# Mutants of a nanobody designed against a bacterial addiction module antitoxin

The target is a bacterial addiction module antitoxin.

Target sequence: MANYKLVFRQSVAKDFRPIPNKDVTRILQRIEELQENPRPVGSEKLSGQERYRVRQGVYRIIYEVADELLIVTVVKVGHRKQVYKRS

Starting nanobody (VHH), numbered sequentially along the chain: QVQLVESGGGLVQAGGSLRLSCAASGFTFSDYSMGWYRQAPGKQRELVAAIILWVREYYGDSVKGRFTISRGNAKNTVYLQMNSLSVEDTAVYYCARAYPGRFVVDSASDMDYWGQGTQVTVSS

Predicted complex (target, then binder):
């Protein structure tokens, strides 16, 4: 059952700009699945806080989970070589 | 109650332009992906353009480079600017809202509410 509401951080729009349409579709499908299971097989907790990563091809989706509120917040999307870069 | 009201259709000569508007009410507009679909007589309804929240726009192959989807969240309105129209663009154009939590909107089955449609007729 879809139990979590998905929210996108405003900055995610620019994360998607360089990504080809075909890959954006696949990434959005992966994100939709988090509504039913925010910690799927292959997810990785990134810190002591409730921040997680899942993979979609060469891309990474970074998100936060608030179980008490049933909210998943997508924080960042990017190519694995670029998702961790500083300015 | 959810309402989607299209306007801006009409008769236009080939090579011309039209701008369609879809006024939305009865829901939190900025939370939903929106799309424009069209249906010509005897054909299946097809995606023209979609706008995925504020993150991405998609276009059908036949309209790329000619049509532009946009949204004005302050006005609760989705727009479709149609340039370089040809006879093959003649159809009823429908505004549609995606189901909650649905962001992949490449099929009519991804949409839960539809407008009444507005006729676009392109004469040669």
């Amino acid at each position: 059952m879809a139990n979590y509401k998905l929210v996108f951080r405003q900055s995610v729009a620019k994360d998607f700009r360089p990504i080809p349409n075909k890959d954006v579709t696949r990434i959005l499908q992966r994100i939709e699945e988090l509504q039913e299971n925010p910690r799927p097989v292959g997810s990785e907790k990134l810190s002591g806080q409730e921040r997680y990563r899942v993979r979609q091809g060469v891309y990474r989706i970074i998100y936060e989970v608030a179980d008490e509120l049933l909210i998943v917040t997508v924080v960042k999307v990017g190519h694995r070589k670029q998702v961790y870069k500083r300015s | 109650q959810v309402q989607l009201v299209e306007s801006g259709g009409g008769l236009v000569q080939a090579g011309g332009s039209l701008r369609l508007s879809c006024a939305a009410s009865g829901f939190t507009f900025s939370d939903y992906s929106m799309g424009w679909y069209r249906q010509a007589p005897g054909k299946q309804r097809e995606l023209v353009a979609a706008i995925i929240l504020w993150v991405r726009e998609y276009y059908g192959d036949s309209v790329k480079g000619r049509f532009t989807i946009s949204r004005g969240n302050a006005k609760n309105t989705v727009y479709l600017q149609m340039n370089s129209l040809s006879v093959e663009d003649t159809a009823v154009y429908y505004c549609a809202r995606a189901y909650p939590g649905r962001f992949v909107v490449d099929s009519a089955s991804d949409m839960d509410y539809w407008g009444q449609g507005t006729q676009v007729t392109v004469s040669s």

All structures and effects described here come from computational prediction, and none is measured experimentally.

## 1. R56I and Y58L

The starting nanobody, the initial working design, receives two CDR2 mutations. Its R56 hydrogen-bonds to target N21 and the backbone of F16 and I19, and lies against V24. Binder Y58 rests on target N21 and hydrogen-bonds to T25.

For the R56I/Y58L mutant, predicted affinity relative to the working design falls sharply, and neither mutation is kept. The model cannot place this binder reliably. Neither new side chain can form hydrogen bonds, a plausible cause, although their effects are not separated.

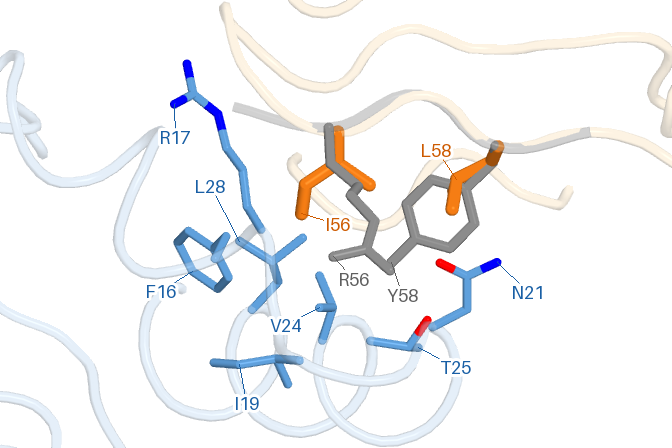
R56I and Y58L laid onto the working design's pose, with old side chains in gray, new ones in orange and target residues, including F16, I19, N21 and T25, in blue. In every panel, a dashed line is a polar contact in that particular model; the text counts only contacts that most of the models share.

## 2. I52A and R102S

Binder I52, in CDR2, only grazes target L28, and binder R102, in CDR3, makes marginal contact with target E32.

Owing to I52A and R102S, the complex is predicted to weaken greatly, and the pair is dropped. No dependable binding mode emerges. The slight original contacts do not explain so large an effect, and one or both residues may instead support the shape of the binding loops.

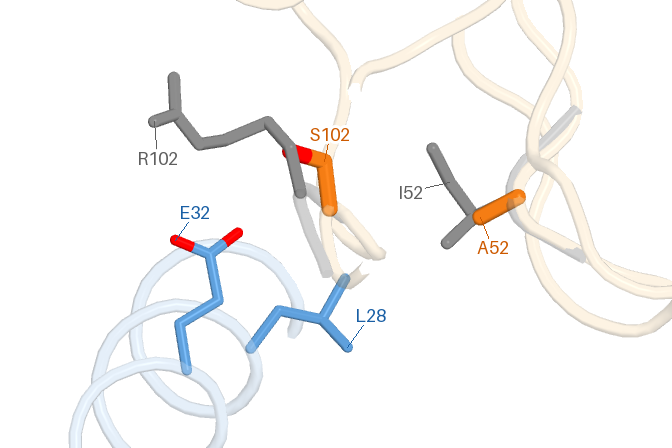
I52A and R102S laid onto the working design's pose, beside target L28 and E32.

## 3. I52P

Binder I52, at the fringe of target L28, is now changed alone, to proline.

With I52P in place, the target is expected to be engaged far worse than by the working design, which is retained. The binder's placement is again uncertain. Proline restricts the backbone and lacks an amide hydrogen, so it may distort CDR2 just ahead of the residues that meet the target.

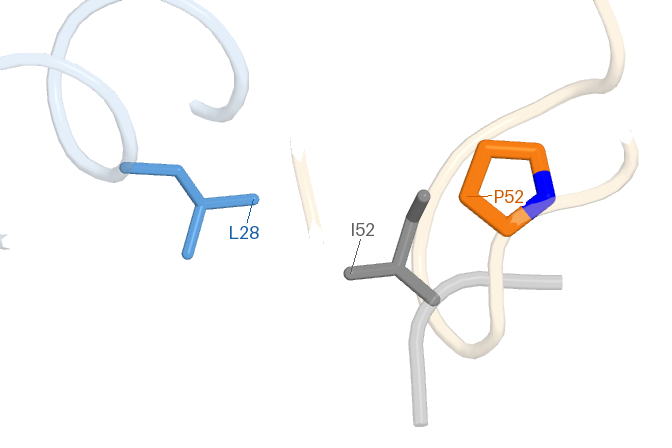
I52P beside target L28.

## 4. I52M

The same isoleucine, with its glancing contact to target L28, is replaced by the longer, unbranched methionine.

The I52M mutant roughly keeps its predicted affinity and is not adopted. M52 settles against target L28, while binder F103 loses its contact with that leucine. One hydrophobic contact appears to be traded for another, with little net effect.

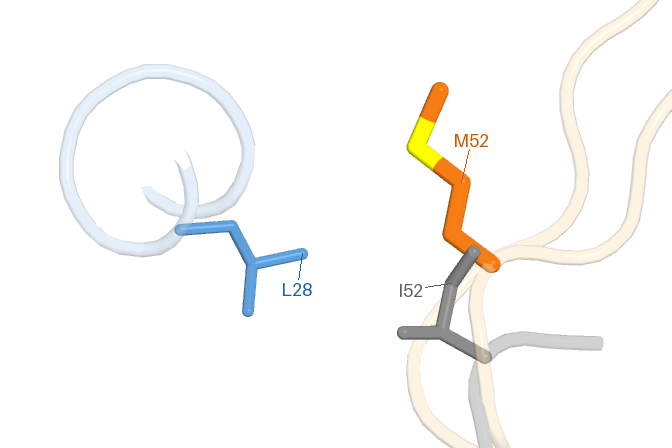
I52M beside target L28.

## 5. V55I

Binder V55, in CDR2, sits against A13 and F16 in a target helix. Isoleucine extends it by one carbon.

With V55I introduced, the computed affinity of the binder rises, and this mutant becomes the working design. I55 keeps target F16 and contacts the strand residue F8 in place of A13. The larger side chain probably fills the hydrophobic space by these phenylalanines more completely.

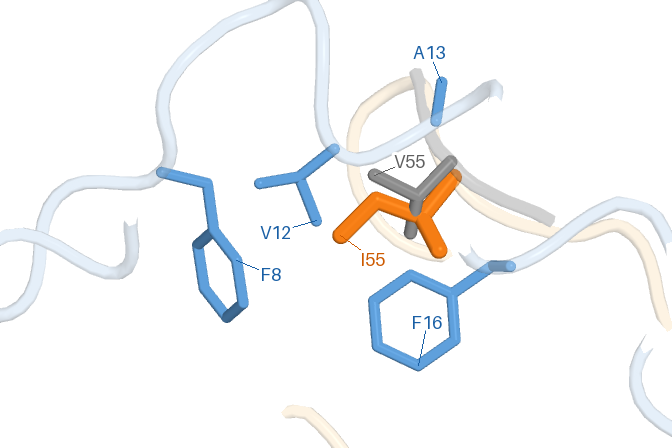
V55I with target F8, V12, A13 and F16.

## 6. F103Y and V104H

In CDR3, binder F103 contacts target L6, F8, L28 and E32, while binder V104 lies along a target helix at T25, L28 and Q29. Both hydrogen-bond to E32 through their backbones.

The F103Y/V104H mutant's modelled grip on the target is tighter than before, and both mutations are carried forward. The backbone bonds persist, and the packing of Y103 narrows to target L6 and F8. H104 keeps the valine's partners, also lies against E32, and adds side-chain hydrogen bonds to Q29 and E32. An imidazole plausibly suits this partly polar surface, but the gain cannot be assigned to either mutation alone.

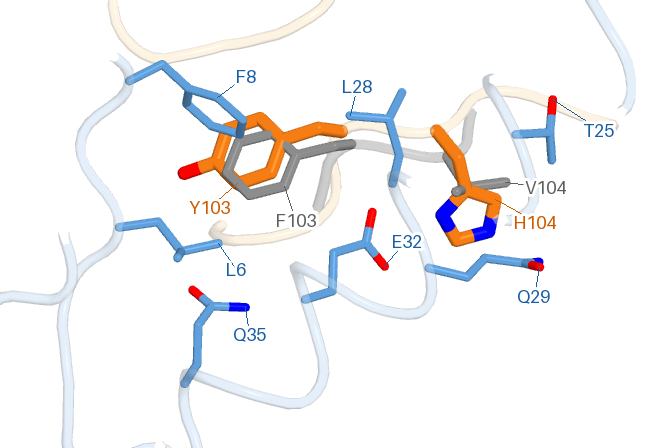
F103Y and V104H with target L6, F8, T25, L28, Q29 and E32.

## 7. I55V

Binder I55, which touches target F8 and F16, returns to valine, now alongside Y103 and H104.

For the I55V mutant, predicted affinity falls far below that of the working design, so I55 stays. V55 still reaches both target phenylalanines, and the identity of its partners therefore does not explain the loss. The smaller side chain may fit them less snugly, in line with mutant 5.

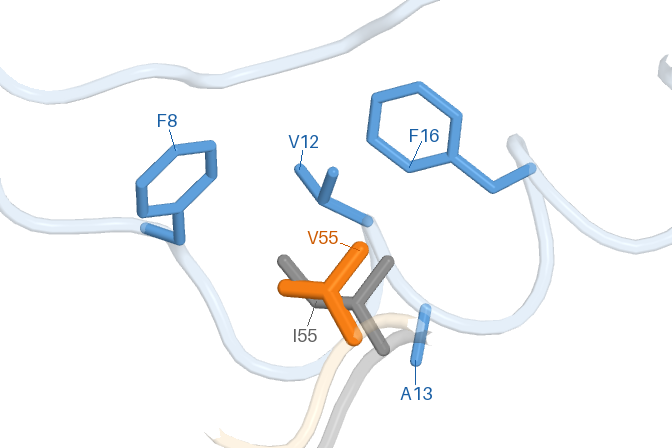
I55V with target F8, V12, A13 and F16.

## 8. W54I and H104N

Binder W54, in CDR2, lies against target F8 and Q10 and hydrogen-bonds to the side chain and backbone of Q10. Binder H104 covers target T25, L28, Q29 and E32, hydrogen-bonding to Q29 and E32.

Owing to W54I and H104N, the modelled complex weakens markedly, and both are discarded. I54 touches only target Q10, and N104 retains just T25 and the backbone bond to E32. Binder D31 gains a salt bridge with target K5, while binder Y58 loses a hydrogen bond to target T25. Reduced packing and hydrogen bonding at either mutated site could be responsible.

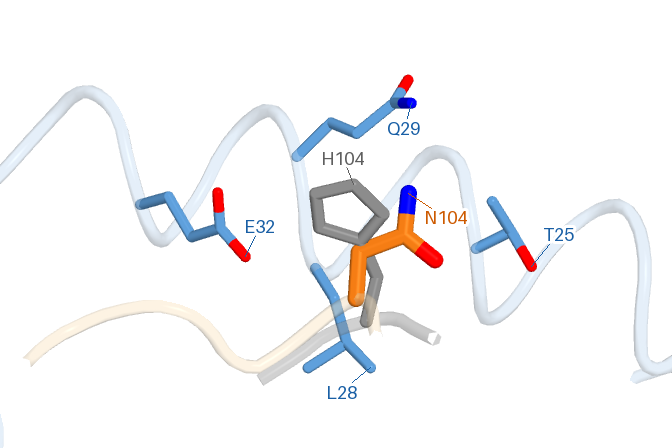
H104N with target T25, L28, Q29 and E32.

## 9. H104Y

Binder H104, which spans target T25, L28, Q29 and E32, is exchanged for the larger tyrosine.

With H104Y in place, the target is predicted to be engaged less well than by the working design, and histidine remains. Y104 keeps only target T25 and the backbone bond to E32, suggesting that it cannot settle where the imidazole does. New salt bridges, from binder D31 to target K5 and binder R102 to target E32, apparently do not compensate.

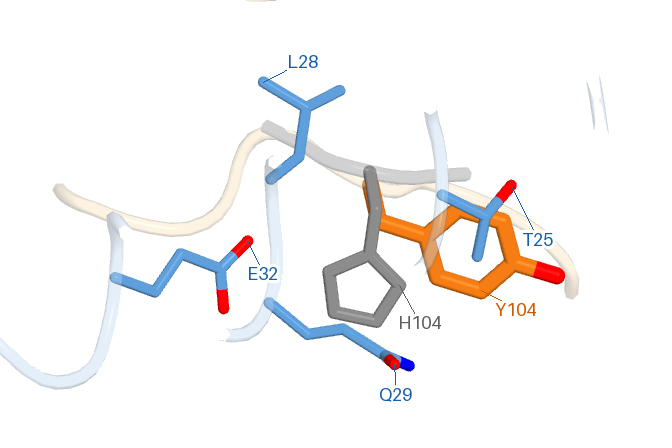
H104Y with target T25, L28, Q29 and E32.

## 10. L53Y

Binder L53, in CDR2, leans on target F8. Tyrosine puts an aromatic ring and a hydroxyl in its place.

The L53Y mutant loses much of its predicted affinity and is set aside. Y53 still meets target F8, binder W54 gains contact with target R9 and A13, and binder Y103 with target E32. These contacts do not account for the decline. The ring may be too bulky here and force its neighbours into a less favorable arrangement.

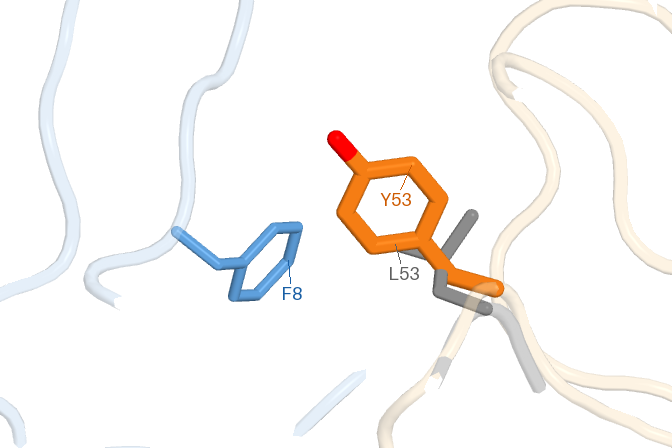
L53Y beside target F8.

## 11. Y103K

Binder Y103 rests on L6 and F8 of the target strand, with its backbone bonded to target E32. It is mutated to lysine.

With Y103K introduced, the expected affinity of the binder drops steeply, and Y103 is retained. K103 has the same partners, so the explanation probably lies in its chemistry. A flexible, charged chain is likely a poor substitute for a flat ring against leucine and phenylalanine.

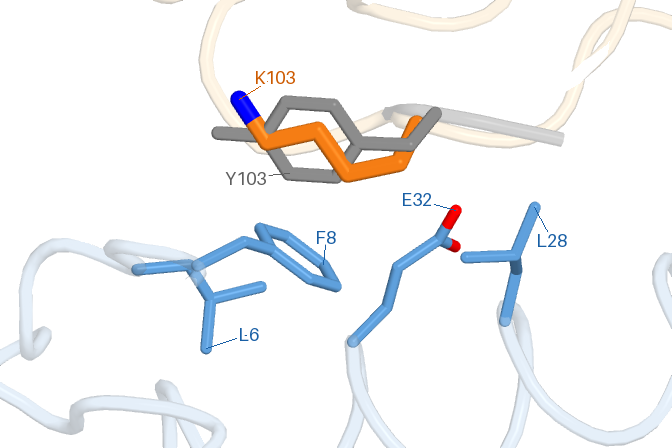
Y103K with target L6, F8, L28 and E32.

## 12. L53V

Binder L53, whose partner is target F8, is shortened to valine.

The L53V mutant's computed grip on the target is looser than before, and leucine stays. V53 makes no consistent contact with the target, and binder H104 loses target L28. Valine seems too short to reach F8. Together with L53Y, this suggests a narrow preference for the size and shape of leucine.

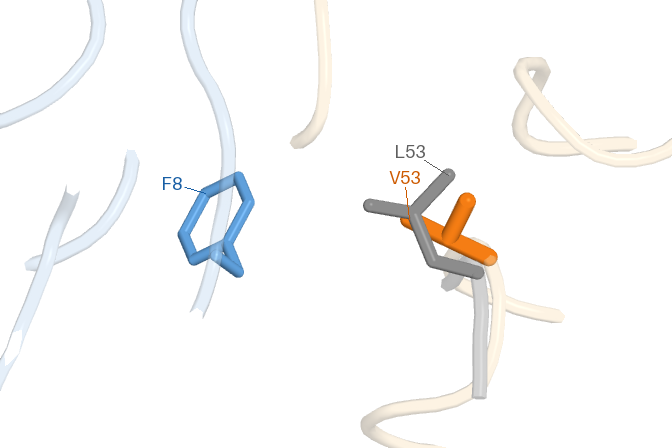
L53V beside target F8.

## 13. Y58M

Binder Y58, in CDR2, lies on target N21 and hydrogen-bonds to T25, one helical turn further along. It is replaced by methionine.

For the Y58M mutant, predicted affinity rises, and the mutation joins the working design. M58 gives up the hydrogen bond but contacts target V24 as well as N21, and binder I52 now sits firmly against target L28. A flexible, nonpolar chain may fit this helix more closely, and that packing could outweigh a hydrogen bond for which water also competes.

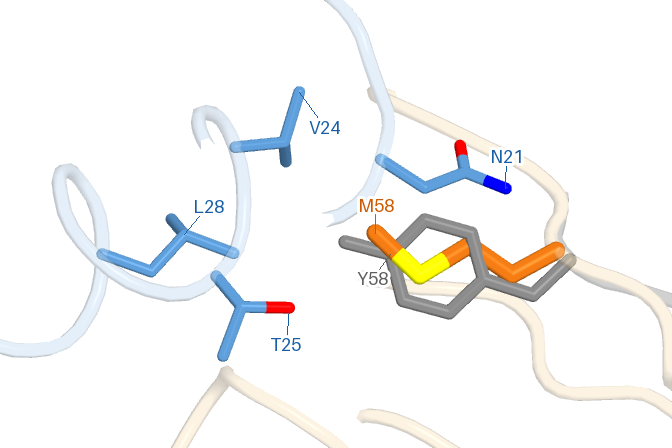
Y58M with target N21, V24, T25 and L28.

## 14. R56Q

Binder R56 hydrogen-bonds to target N21 and to the backbone of F16 and I19, where a helix runs into a loop, and also touches V24. Glutamine is polar too, but shorter and neutral.

Owing to R56Q, the complex is predicted to weaken severely, and arginine is kept. The model finds no trustworthy arrangement of the two proteins. Arginine's reach and its positively charged guanidinium, well suited to backbone carbonyls at the end of a helix, probably anchor CDR2 in a way that glutamine cannot.

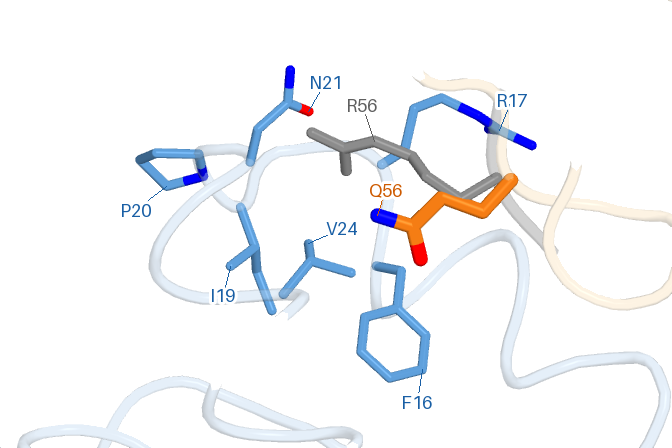
R56Q laid onto the working design's pose, near target F16, I19, N21 and V24.

## 15. H104T

In the current working design, H104 contacts target T25, L28, Q29 and E32, bonding to E32 through both side chain and backbone. It is changed to threonine.

With H104T in place, modelled engagement of the target is poorer than with the working design, which is unchanged. T104 preserves the hydrogen bonds to target E32, but its packing shrinks to L28 and Q29. Hydrogen bonding alone thus seems insufficient, and histidine's broader coverage of the helix probably matters too.

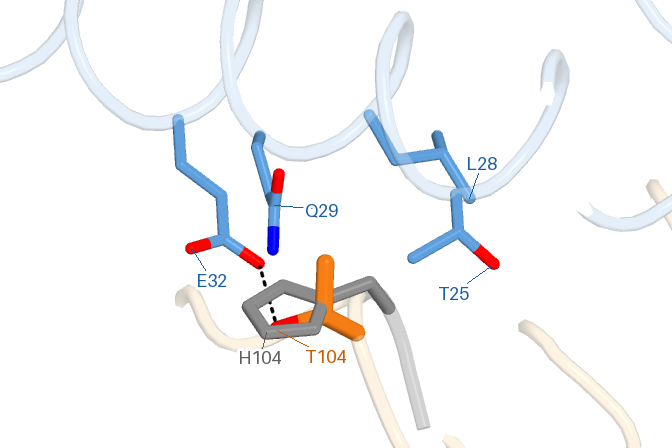
H104T with target T25, L28, Q29 and E32.

## 16. W54H

Binder W54, which lies against target F8 and Q10 and hydrogen-bonds to Q10, is replaced by the smaller histidine.

The W54H mutant keeps about the same predicted affinity, and the working design retains tryptophan. H54 has the same packing partners and hydrogen-bonds instead to the backbone of target R9, while binder I55 gains target V12. A smaller ring capable of hydrogen bonding appears adequate here.

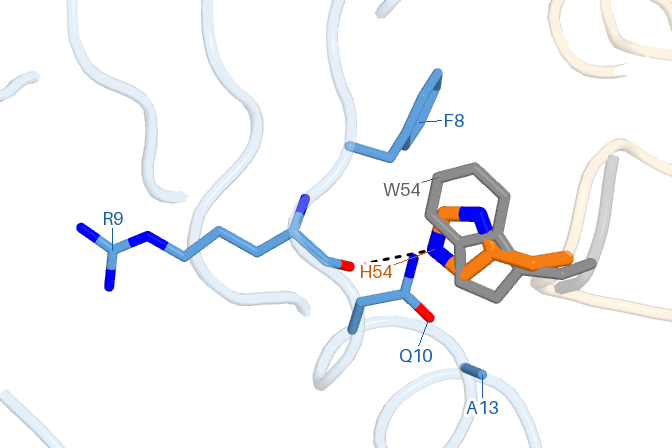
W54H with target F8, R9, Q10 and A13.

## 17. Y103A

Binder Y103, with its ring on target L6 and F8 and its backbone bonded to E32, is cut back to alanine.

With Y103A introduced, the computed affinity of the binder falls greatly, and the mutation is rejected. A103 keeps the backbone bond and touches target L28 and E32, but no longer reaches the strand. Binder M58 loses target N21 and binder H104 loses target T25 and L28, although binder R102 gains a salt bridge with E32. The ring probably both covers the strand and helps to seat the rest of the interface.

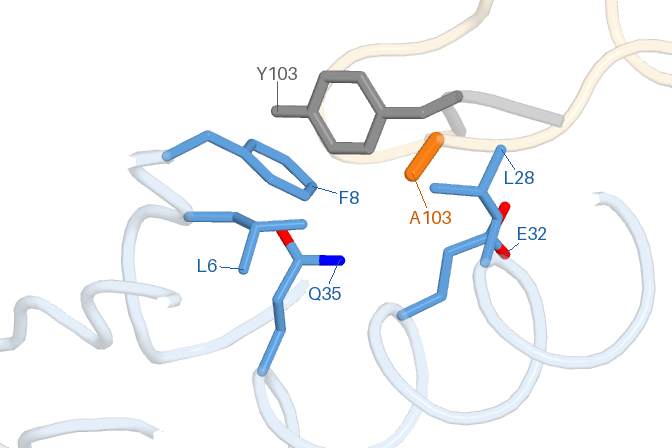
Y103A with target L6, F8, L28, E32 and Q35.

## 18. I55V and R56S

Two adjacent binder residues are shortened: I55, which contacts target F8 and F16, and R56, which hydrogen-bonds to target F16, I19 and N21 and touches V24.

The I55V/R56S mutant's predicted grip on the target is far looser than before, and neither mutation is carried forward. Its position is too uncertain for contacts to be assigned. Both changes may contribute, since I55V and another replacement of R56 are each unfavorable alone.

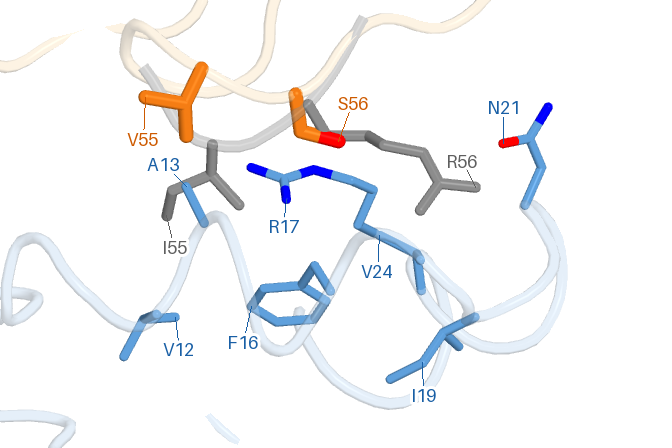
I55V and R56S laid onto the working design's pose, near target A13, F16, I19, N21 and V24.

## 19. I55F

Binder I55, set against target F8 and F16, is enlarged to phenylalanine.

For the I55F mutant, predicted affinity stays about level with the working design, which keeps isoleucine. F55 contacts target A13 in addition to F8 and F16. The site seems to reward more hydrophobic bulk than valine offers, with no evident benefit beyond isoleucine.

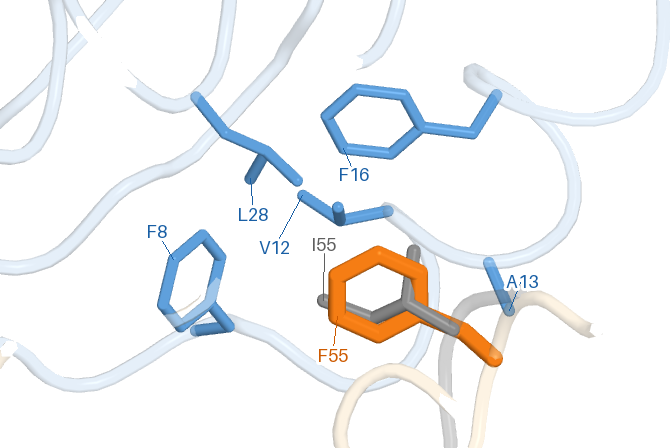
I55F with target F8, V12, A13, F16 and L28.

## Final design and preferences of the target

The best design is mutant 13, which carries V55I, Y58M, F103Y and V104H and is predicted to bind far better than the starting nanobody.

Final sequence: QVQLVESGGGLVQAGGSLRLSCAASGFTFSDYSMGWYRQAPGKQRELVAAIILWIREMYGDSVKGRFTISRGNAKNTVYLQMNSLSVEDTAVYYCARAYPGRYHVDSASDMDYWGQGTQVTVSS

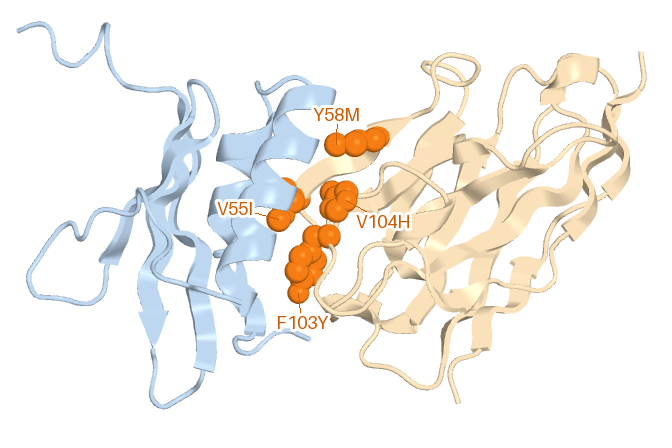
The whole final complex, with the target in pale blue, the binder in pale orange and the side chains that differ from the start as orange spheres.

The predictions favor a binder that covers the target's hydrophobic L6, F8, F16, V24 and L28 and secures that packing with hydrogen bonds. In CDR2, they favor arginine at 56 to meet target N21 and the backbone of F16 and I19. Around target F8, they prefer leucine at binder position 53, tryptophan or histidine at 54, and isoleucine or phenylalanine at 55. Methionine is preferred to tyrosine at 58, and isoleucine or methionine serves at 52.

In CDR3, the predictions favor an aromatic ring at 103 against target L6 and F8, and histidine at 104, which combines broad contact along the helix with a hydrogen bond to target E32. The binder's backbone also holds this loop in place, bonding from G101 to target Q35 and from positions 103 and 104 to E32.

The changes predicted to be worth avoiding are loss of R56, proline at 52, valine or tyrosine at 53, valine at 55, lysine or alanine at 103, and tyrosine or threonine at 104. I52A with R102S, W54I with H104N, and R56I with Y58L are disfavored as pairs, with individual effects unresolved. New salt bridges appear only in mutants with lower predicted affinity, and do not seem to make up for the loss of a closely fitting side chain.